Scientist: What stands out at this site?

Colleague: A methionine on one of the target's helices, offering a flexible, nonpolar side chain just before the helix gives way to a loop. The target is a bacterial XRE family transcriptional regulator, and the binder is a nanobody. All structures and binding outcomes here are computational estimates, and none has been measured.

Scientist: The target sequence is MVNERTKVNYKPLWKILIDRDMSKAQIREEASIARSTVFKMVNNEYVAMDVLVRICMAFGCGMDDIVEIERQ

The starting nanobody is QVQLQESGGGLVQAGGSLRLSCAASAATISSYNMGWYRQAPGKERAAAAAALSDGIIWAADSVKGRFTISRDNAKNTVYLQMNSLKPEDTAVYYCAAVNRRSGGRQYWGQGTQVTVSS

Structure prediction before any mutation:
Amino acid sequence: MVNERTKVNYKPLWKILIDRDMSKAQIREEASIARSTVFKMVNNEYVAMDVLVRICMAFGCGMDDIVEIERQ
Amino acid sequence: QVQLQESGGGLVQAGGSLRLSCAASAATISSYNMGWYRQAPGKERAAAAAALSDGIIWAADSVKGRFTISRDNAKNTVYLQMNSLKPEDTAVYYCAAVNRRSGGRQYWGQGTQVTVSS
């Protein structure tokens, strides 16, 4: 292995929700994603790329607006 | 204010190919997330493919390897190349543009029918 596993967080997405006065249930409906997937995101776990794309299409944002890559 | 017009739909036999076009006007698509959605009879509209403004290309698992989205910013047009078509791909296909800037306003075309016969 050349690199350690990269960590991610979804703080940018949670900020968008706060700024727009939206709940996580509204994200699930707008982006058609499962409750278990939102749970993974809350716990800063990886999710499938299709989840992130659906969020980008639902909210009109780019990938860097919803996920942040952490450095050691 | 972007306006979208789909074309290229029609009747095709299973295993065949079809290329959909989505011509945009009234705005350039370079700053938009672009997508193709489809809605089969009695089902909800679902995303099939997307080309995000930052260069990310995505396709749903049900069409991956068979459908390819592309964009030509110079022609202000988005394409959906559909290969190895199946009867399950029968649907109305919609082009969508999402303004990445202020608030994510969504714009839609009128749709184009794709019918895949067995």

Numbering runs sequentially along each chain, without an antibody scheme. How do they meet?

Colleague: That methionine is Met57, and the binder's Asn33, Ala50, Leu52 and Val98 rest against it. Asn33 also hydrogen bonds to the backbone of target Cys56 and Cys61. Binder Trp58 lies on target Asp50 and Val53, while binder Arg100 forms salt bridges with target Asp64 and Asp65.

Scientist: What does L52F+R101Y+G103P do to that starting design?

Colleague: Predicted binding is reduced. Leu52 in CDR2 lay against target Cys56 and Met57, whereas the two CDR3 residues only grazed the target. The variant has no reliable pose, so the responsible mutation is unclear.

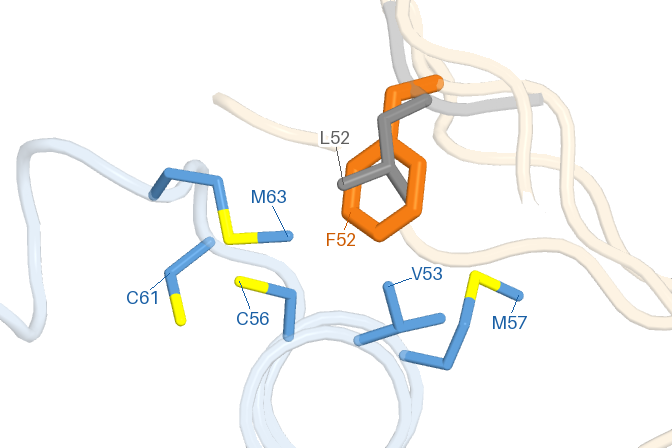
L52F near target Cys56 and Met57, with the old side chain gray, the new one orange and target residues blue. Each close-up shows one of several predicted models, with close polar atoms joined by dashes; the text counts only contacts that most of the models share.

Scientist: How about N33R+G35T+L52I?

Colleague: The calculation strongly disfavors it, and no convincing complex emerges. Asn33 in CDR1 has a short amide suited to bonding with the target's backbone, which a long arginine may be unable to reproduce. The other two mutations also add branched side chains near target Met57.

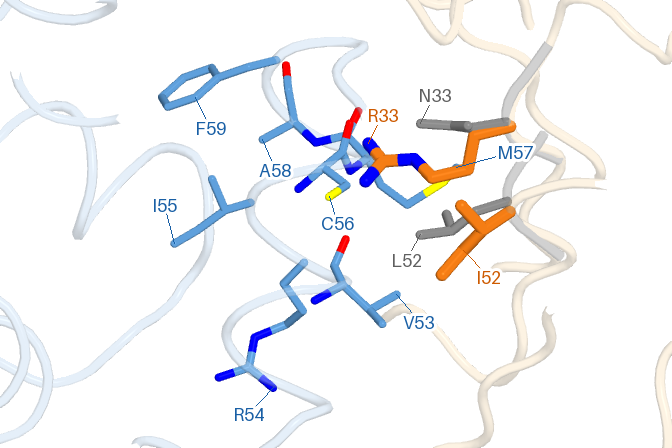
N33R+L52I overlaid on the earlier pose, near target Cys56 and Met57.

Scientist: And L52W+G104K?

Colleague: It is expected to be a much weaker binder. Tryptophan is far bulkier than the leucine against target Cys56, and lysine replaces a flexible CDR3 glycine that skimmed target Phe59 and Gly60. Crowding is plausible, but the placement is too uncertain to tell.

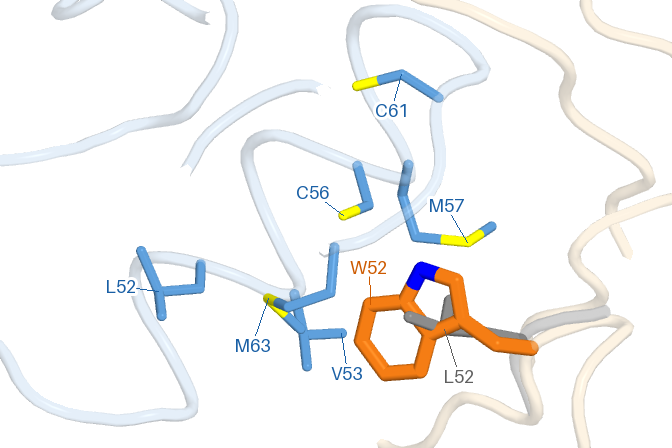
L52W overlaid on the earlier pose, near target Cys56 and Met57.

Scientist: What happens with L52H+D54N?

Colleague: Predicted binding falls sharply, with no dependable pose. Histidine brings a polar ring to leucine's nonpolar contact, while asparagine removes a CDR2 charge beside target Gly62 and Met63. Either could matter.

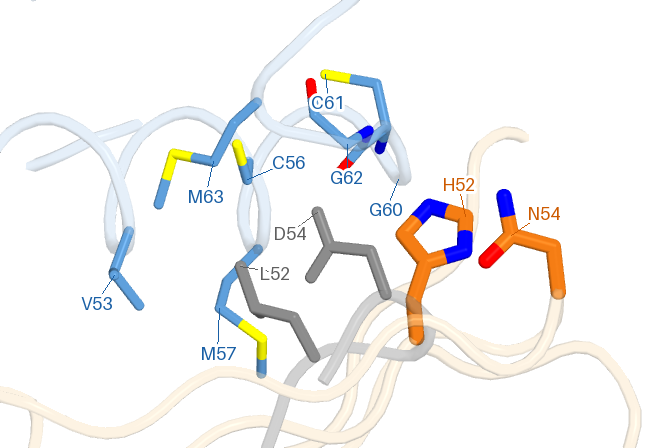
L52H+D54N near target Cys56, Met57, Gly62 and Met63.

Scientist: And L52M+D54Y at the same positions?

Colleague: This is heavily disfavored by the calculation too, and its position is unresolved. Methionine keeps leucine's greasy character with a different shape, while tyrosine replaces a small acid with a large ring. The starting design remains the working design.

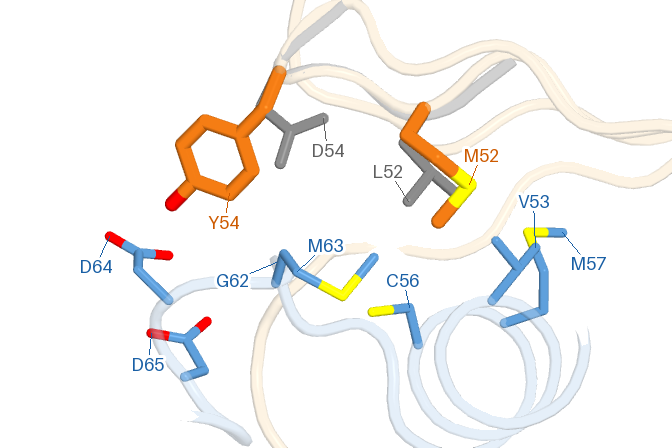
L52M+D54Y overlaid on the earlier pose, near target Cys56, Met57 and Met63.

Scientist: What about A50V?

Colleague: Predicted binding is improved. Alanine in CDR2 touched target Met57, and valine reaches both Met57 and Val53, suggesting that its extra methyl groups fill spare room against the helix. Binder Leu52 loses contact with Met57, and binder Arg100 with target Cys61 and Gly62, but this becomes the working design.

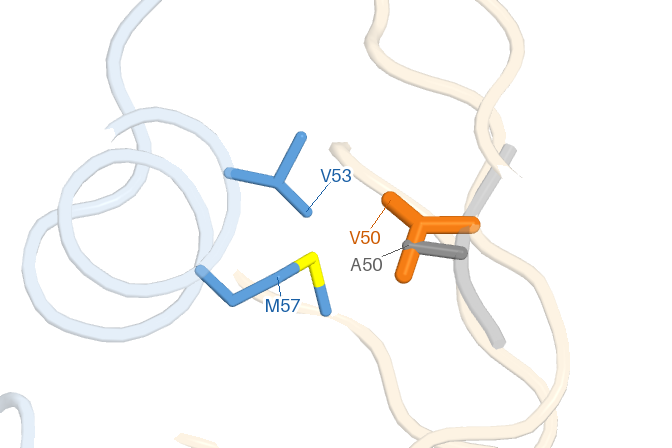
A50V beside target Val53 and Met57.

Scientist: With that in place, how does I56L+A96F fare?

Colleague: It is expected to be a weaker binder. Phe96 reaches target Met57, which alanine did not, but binder Tyr37 loses its contact with Met57 and binder Gln106 its hydrogen bond to that residue's backbone. In CDR2, Leu56 only brushes target Met63, where isoleucine sat firmly. Those losses may outweigh the gain.

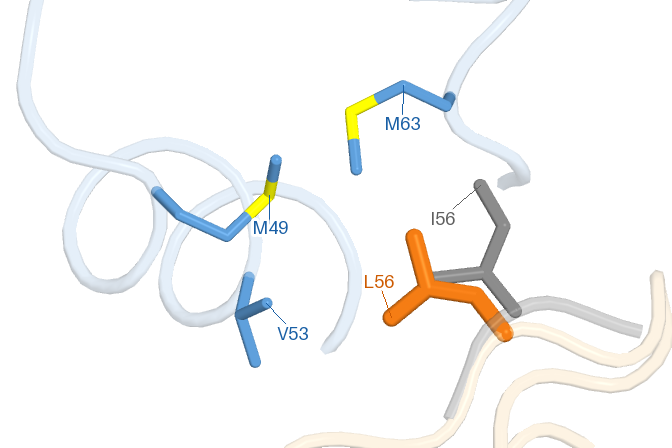
I56L near target Met49, Val53 and Met63.

Scientist: And D54N alone?

Colleague: Predicted binding is greatly reduced, and no reliable pose remains. In the working design, binder Asp54 hydrogen bonds to the backbone of target Met63. Removing its charge might seem helpful with target Asp64 nearby, but a carboxylate may accept that bond better than an amide does.

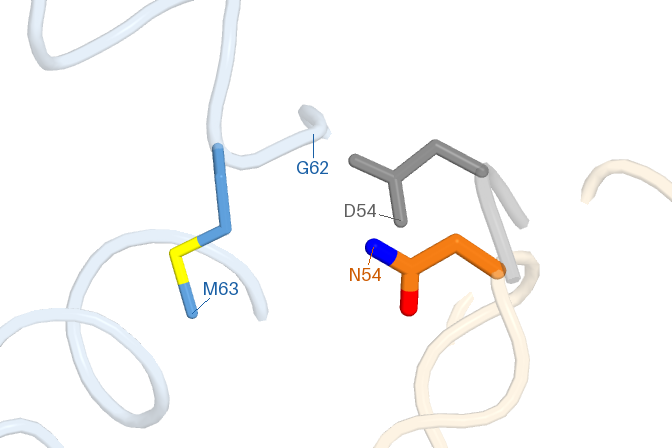
D54N beside target Gly62 and Met63.

Scientist: What comes of Y32L+V98Y?

Colleague: The calculation disfavors it by a wide margin. Tyr32 in CDR1 had no steady target contact, while Val98 in CDR3 nestled against target Met57 and Gly60. Tyrosine may be too large there, though without a credible pose an effect of Y32L on loop shape is equally possible.

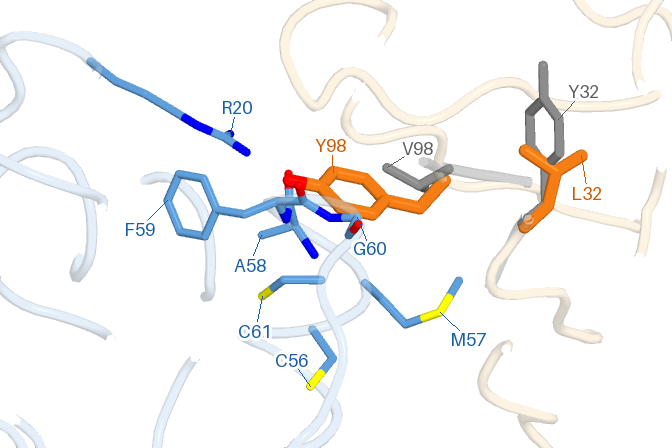
Y32L+V98Y overlaid on the earlier pose, near target Met57 and Gly60.

Scientist: How about A96F+Q106K?

Colleague: This pair in CDR3 is expected to be a stronger binder. Phe96 again reaches target Met57 as binder Tyr37 loses that contact. Lys106 lies against target Ala58, replacing glutamine's bond to the Met57 backbone, and binder Arg100 gains contact with target Ile16. Added nonpolar contact may help, but A96F has now fared differently with different partners. Both mutations join the working design.

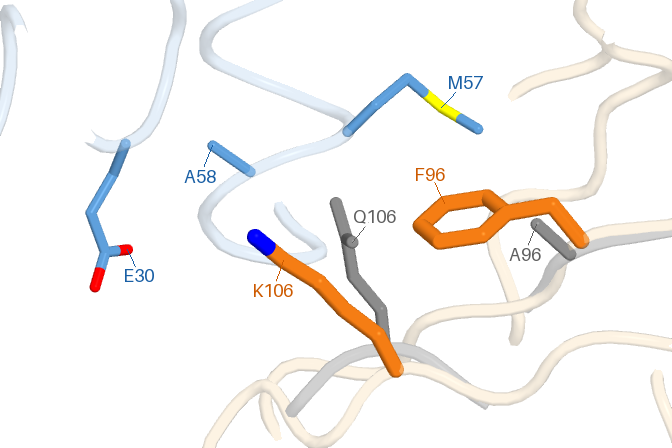
A96F+Q106K near target Glu30, Met57 and Ala58.

Scientist: Then what about I56L+G103F+G104R?

Colleague: The calculation favors it, and all three are carried forward. Gly103 had no steady contact, whereas Phe103 settles against target Arg20, Met22 and Phe59, a surface suited to a broad aromatic ring. Leu56 keeps the contact with target Met63, and Arg104 only grazes the target. Binder Arg100 leaves target Ile16 and hydrogen bonds to Arg20 through its own backbone, while binder Lys106 bonds to the backbone of target Ala58. This variant alone cannot apportion the credit.

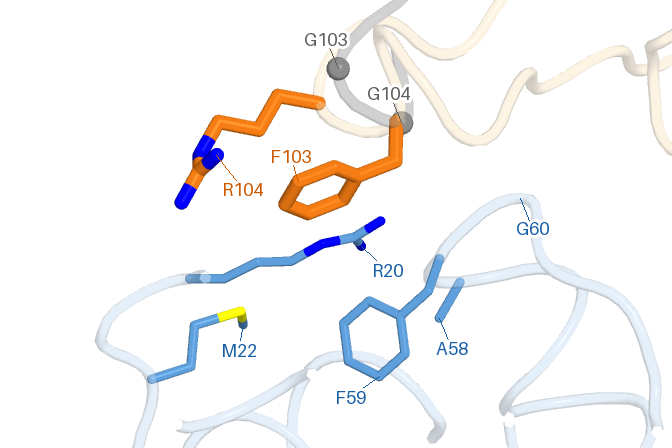
G103F+G104R near target Arg20, Met22 and Phe59.

Scientist: What does L56I+N99L do?

Colleague: Predicted binding is reduced. Isoleucine still meets target Met63, and Leu99 in CDR3 makes only glancing contact, as asparagine did. Binder Arg100 gains contacts with target Cys61 and Gly62 but loses its bond to Arg20, and binder Asn33 leaves target Gly60. A shift in CDR3 may be the cost.

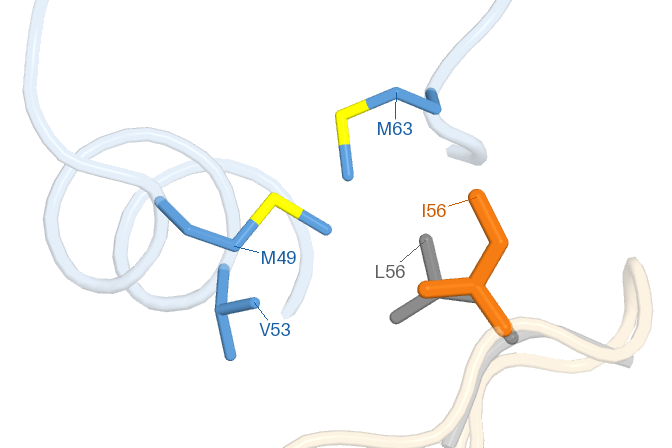
L56I near target Met49, Val53 and Met63.

Scientist: And V50A+V98Y+K106L?

Colleague: It is expected to bind far more weakly, with no trustworthy pose. It removes the valine that reached target Val53, puts a large ring beside target Met57 and Gly60, and discards the lysine amine available to bond with target Ala58. Each could contribute.

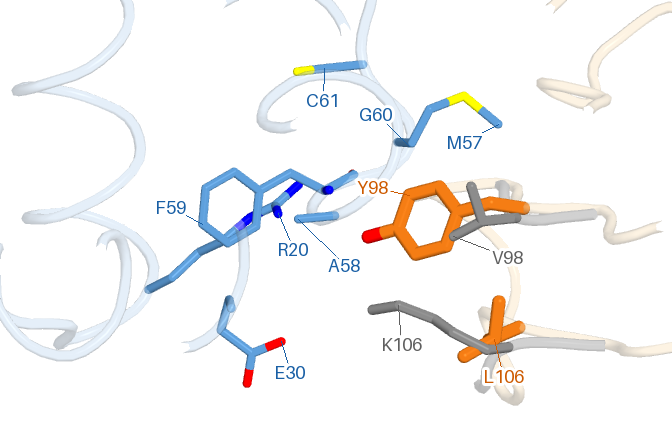
V98Y+K106L overlaid on the earlier pose, near target Met57, Ala58 and Gly60.

Scientist: How does L52F+V98I fare?

Colleague: Predicted binding drops steeply. Leu52 rested on target Cys56, and Val98 on target Met57 and Gly60. Both replacements stay nonpolar but grow, so space may be tight, although no pose is firm enough to show it.

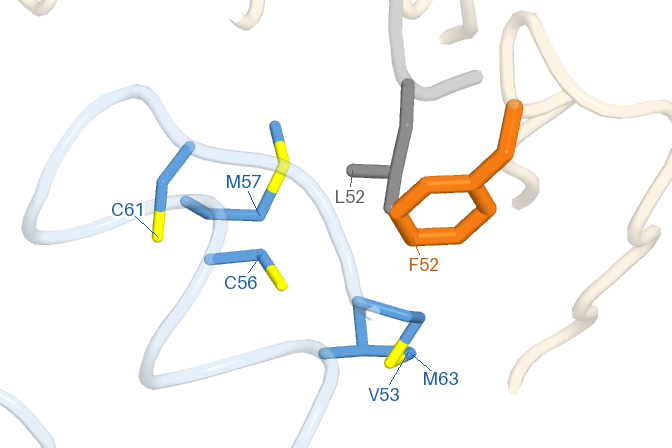
L52F near target Cys56 and Met57.

Scientist: What about F103L?

Colleague: The calculation strongly disfavors it. Leucine holds none of phenylalanine's contacts with target Arg20, Met22 and Phe59. Binder Arg100 also loses its bond to Arg20, and binder Asn33 its contact with target Gly60. This single mutation suggests that the ring's reach and flat face matter, beyond being hydrophobic.

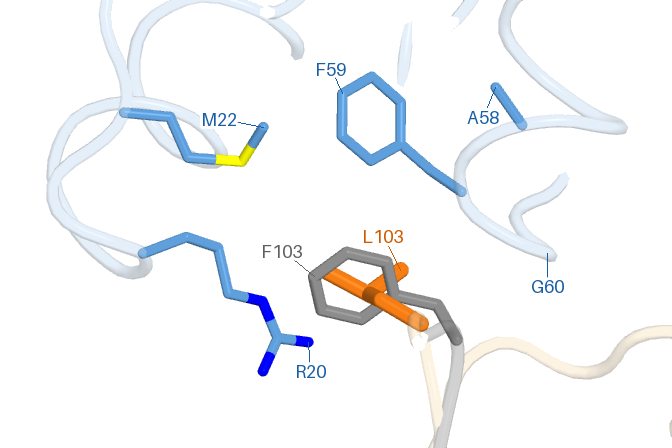
F103L near target Arg20, Met22 and Phe59.

Scientist: And G35L?

Colleague: A much weaker binder is expected, and no stable placement is found. Gly35 in CDR1 only just meets target Met57. Having no side chain, it probably leaves room for the methionine that leucine would take away.

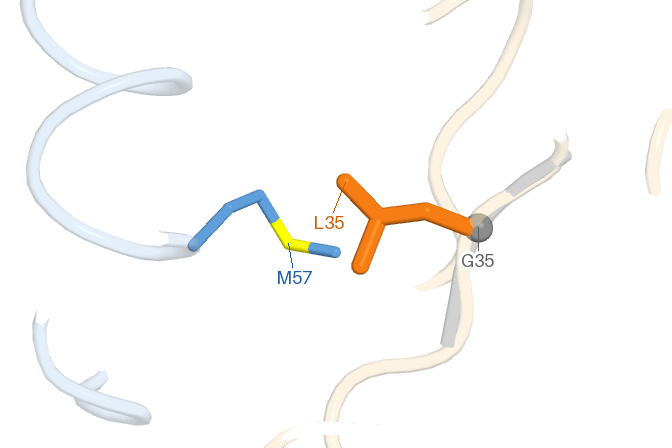
G35L overlaid on the earlier pose, beside target Met57.

Scientist: What happens with N33W+W58D+N99S?

Colleague: Predicted binding is sharply reduced. The binder loses the amide that bonded to target Cys56 and Cys61, and an acid replaces the CDR2 ring lying on target Asp50 and Val53, which could repel Asp50. Asn99 barely met the target. With the pose uncertain, these effects cannot be separated.

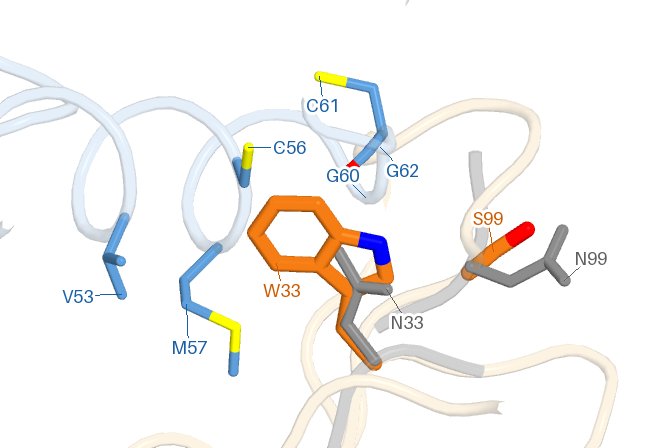
N33W+N99S overlaid on the earlier pose, near target Cys56, Gly60 and Cys61.

Scientist: And G35R+V50L+L56Y?

Colleague: It is heavily disfavored by the calculation and lacks a convincing pose. All three side chains grow, at positions facing target Met57, Val53 and Met63, and arginine brings charge to a nonpolar spot. Overfilling is a reasonable guess.

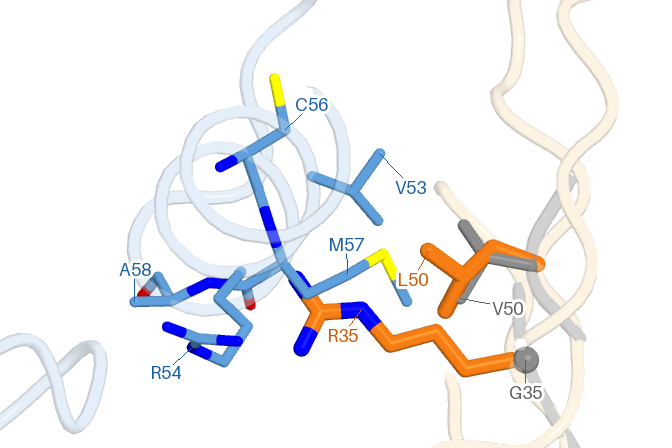
G35R+V50L overlaid on the earlier pose, near target Val53 and Met57.

Scientist: Which design is best overall?

Colleague: The one carrying A50V+I56L+A96F+G103F+G104R+Q106K. Its predicted binding is greatly improved over the start, with moderate confidence in the interface. Its sequence is QVQLQESGGGLVQAGGSLRLSCAASAATISSYNMGWYRQAPGKERAAAAVALSDGLIWAADSVKGRFTISRDNAKNTVYLQMNSLKPEDTAVYYCFAVNRRSFRRKYWGQGTQVTVSS

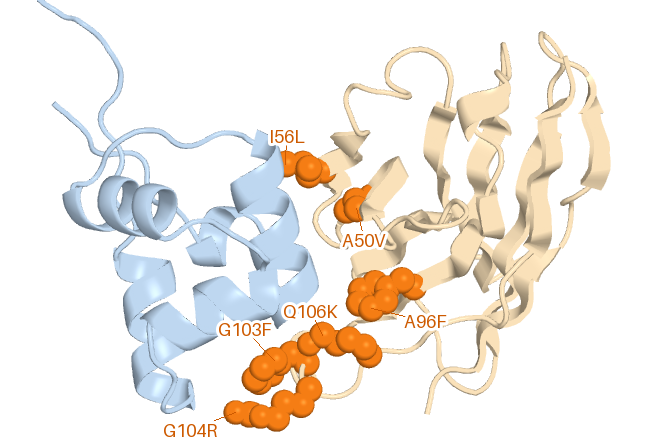
The final complex, with the target pale blue, the binder pale orange and side chains that differ from the start as orange spheres.

Scientist: So what does this target want from a binder?

Colleague: The predictions favor a close nonpolar fit around target Met57, supplied by binder Val50, Phe96 and Val98, with Gly35 leaving room. They favor an aromatic ring at binder position 103 against target Arg20, Met22 and Phe59. Binder Leu52, Leu56 and Trp58 extend the packing to target Cys56, Met63 and Val53, respectively.

The favored design also bonds to the target's backbone through binder Asn33, Asp54 and Lys106, while binder Arg100 pairs with target Asp65. The clearest things to avoid, each shown by a single mutation, are bulk at binder position 35, an amide in place of the acid at 54, and leucine in place of the ring at 103. Replacing binder Asn33, Leu52 or Val98 is also disfavored in every variant, though always alongside other mutations, so that advice is less certain.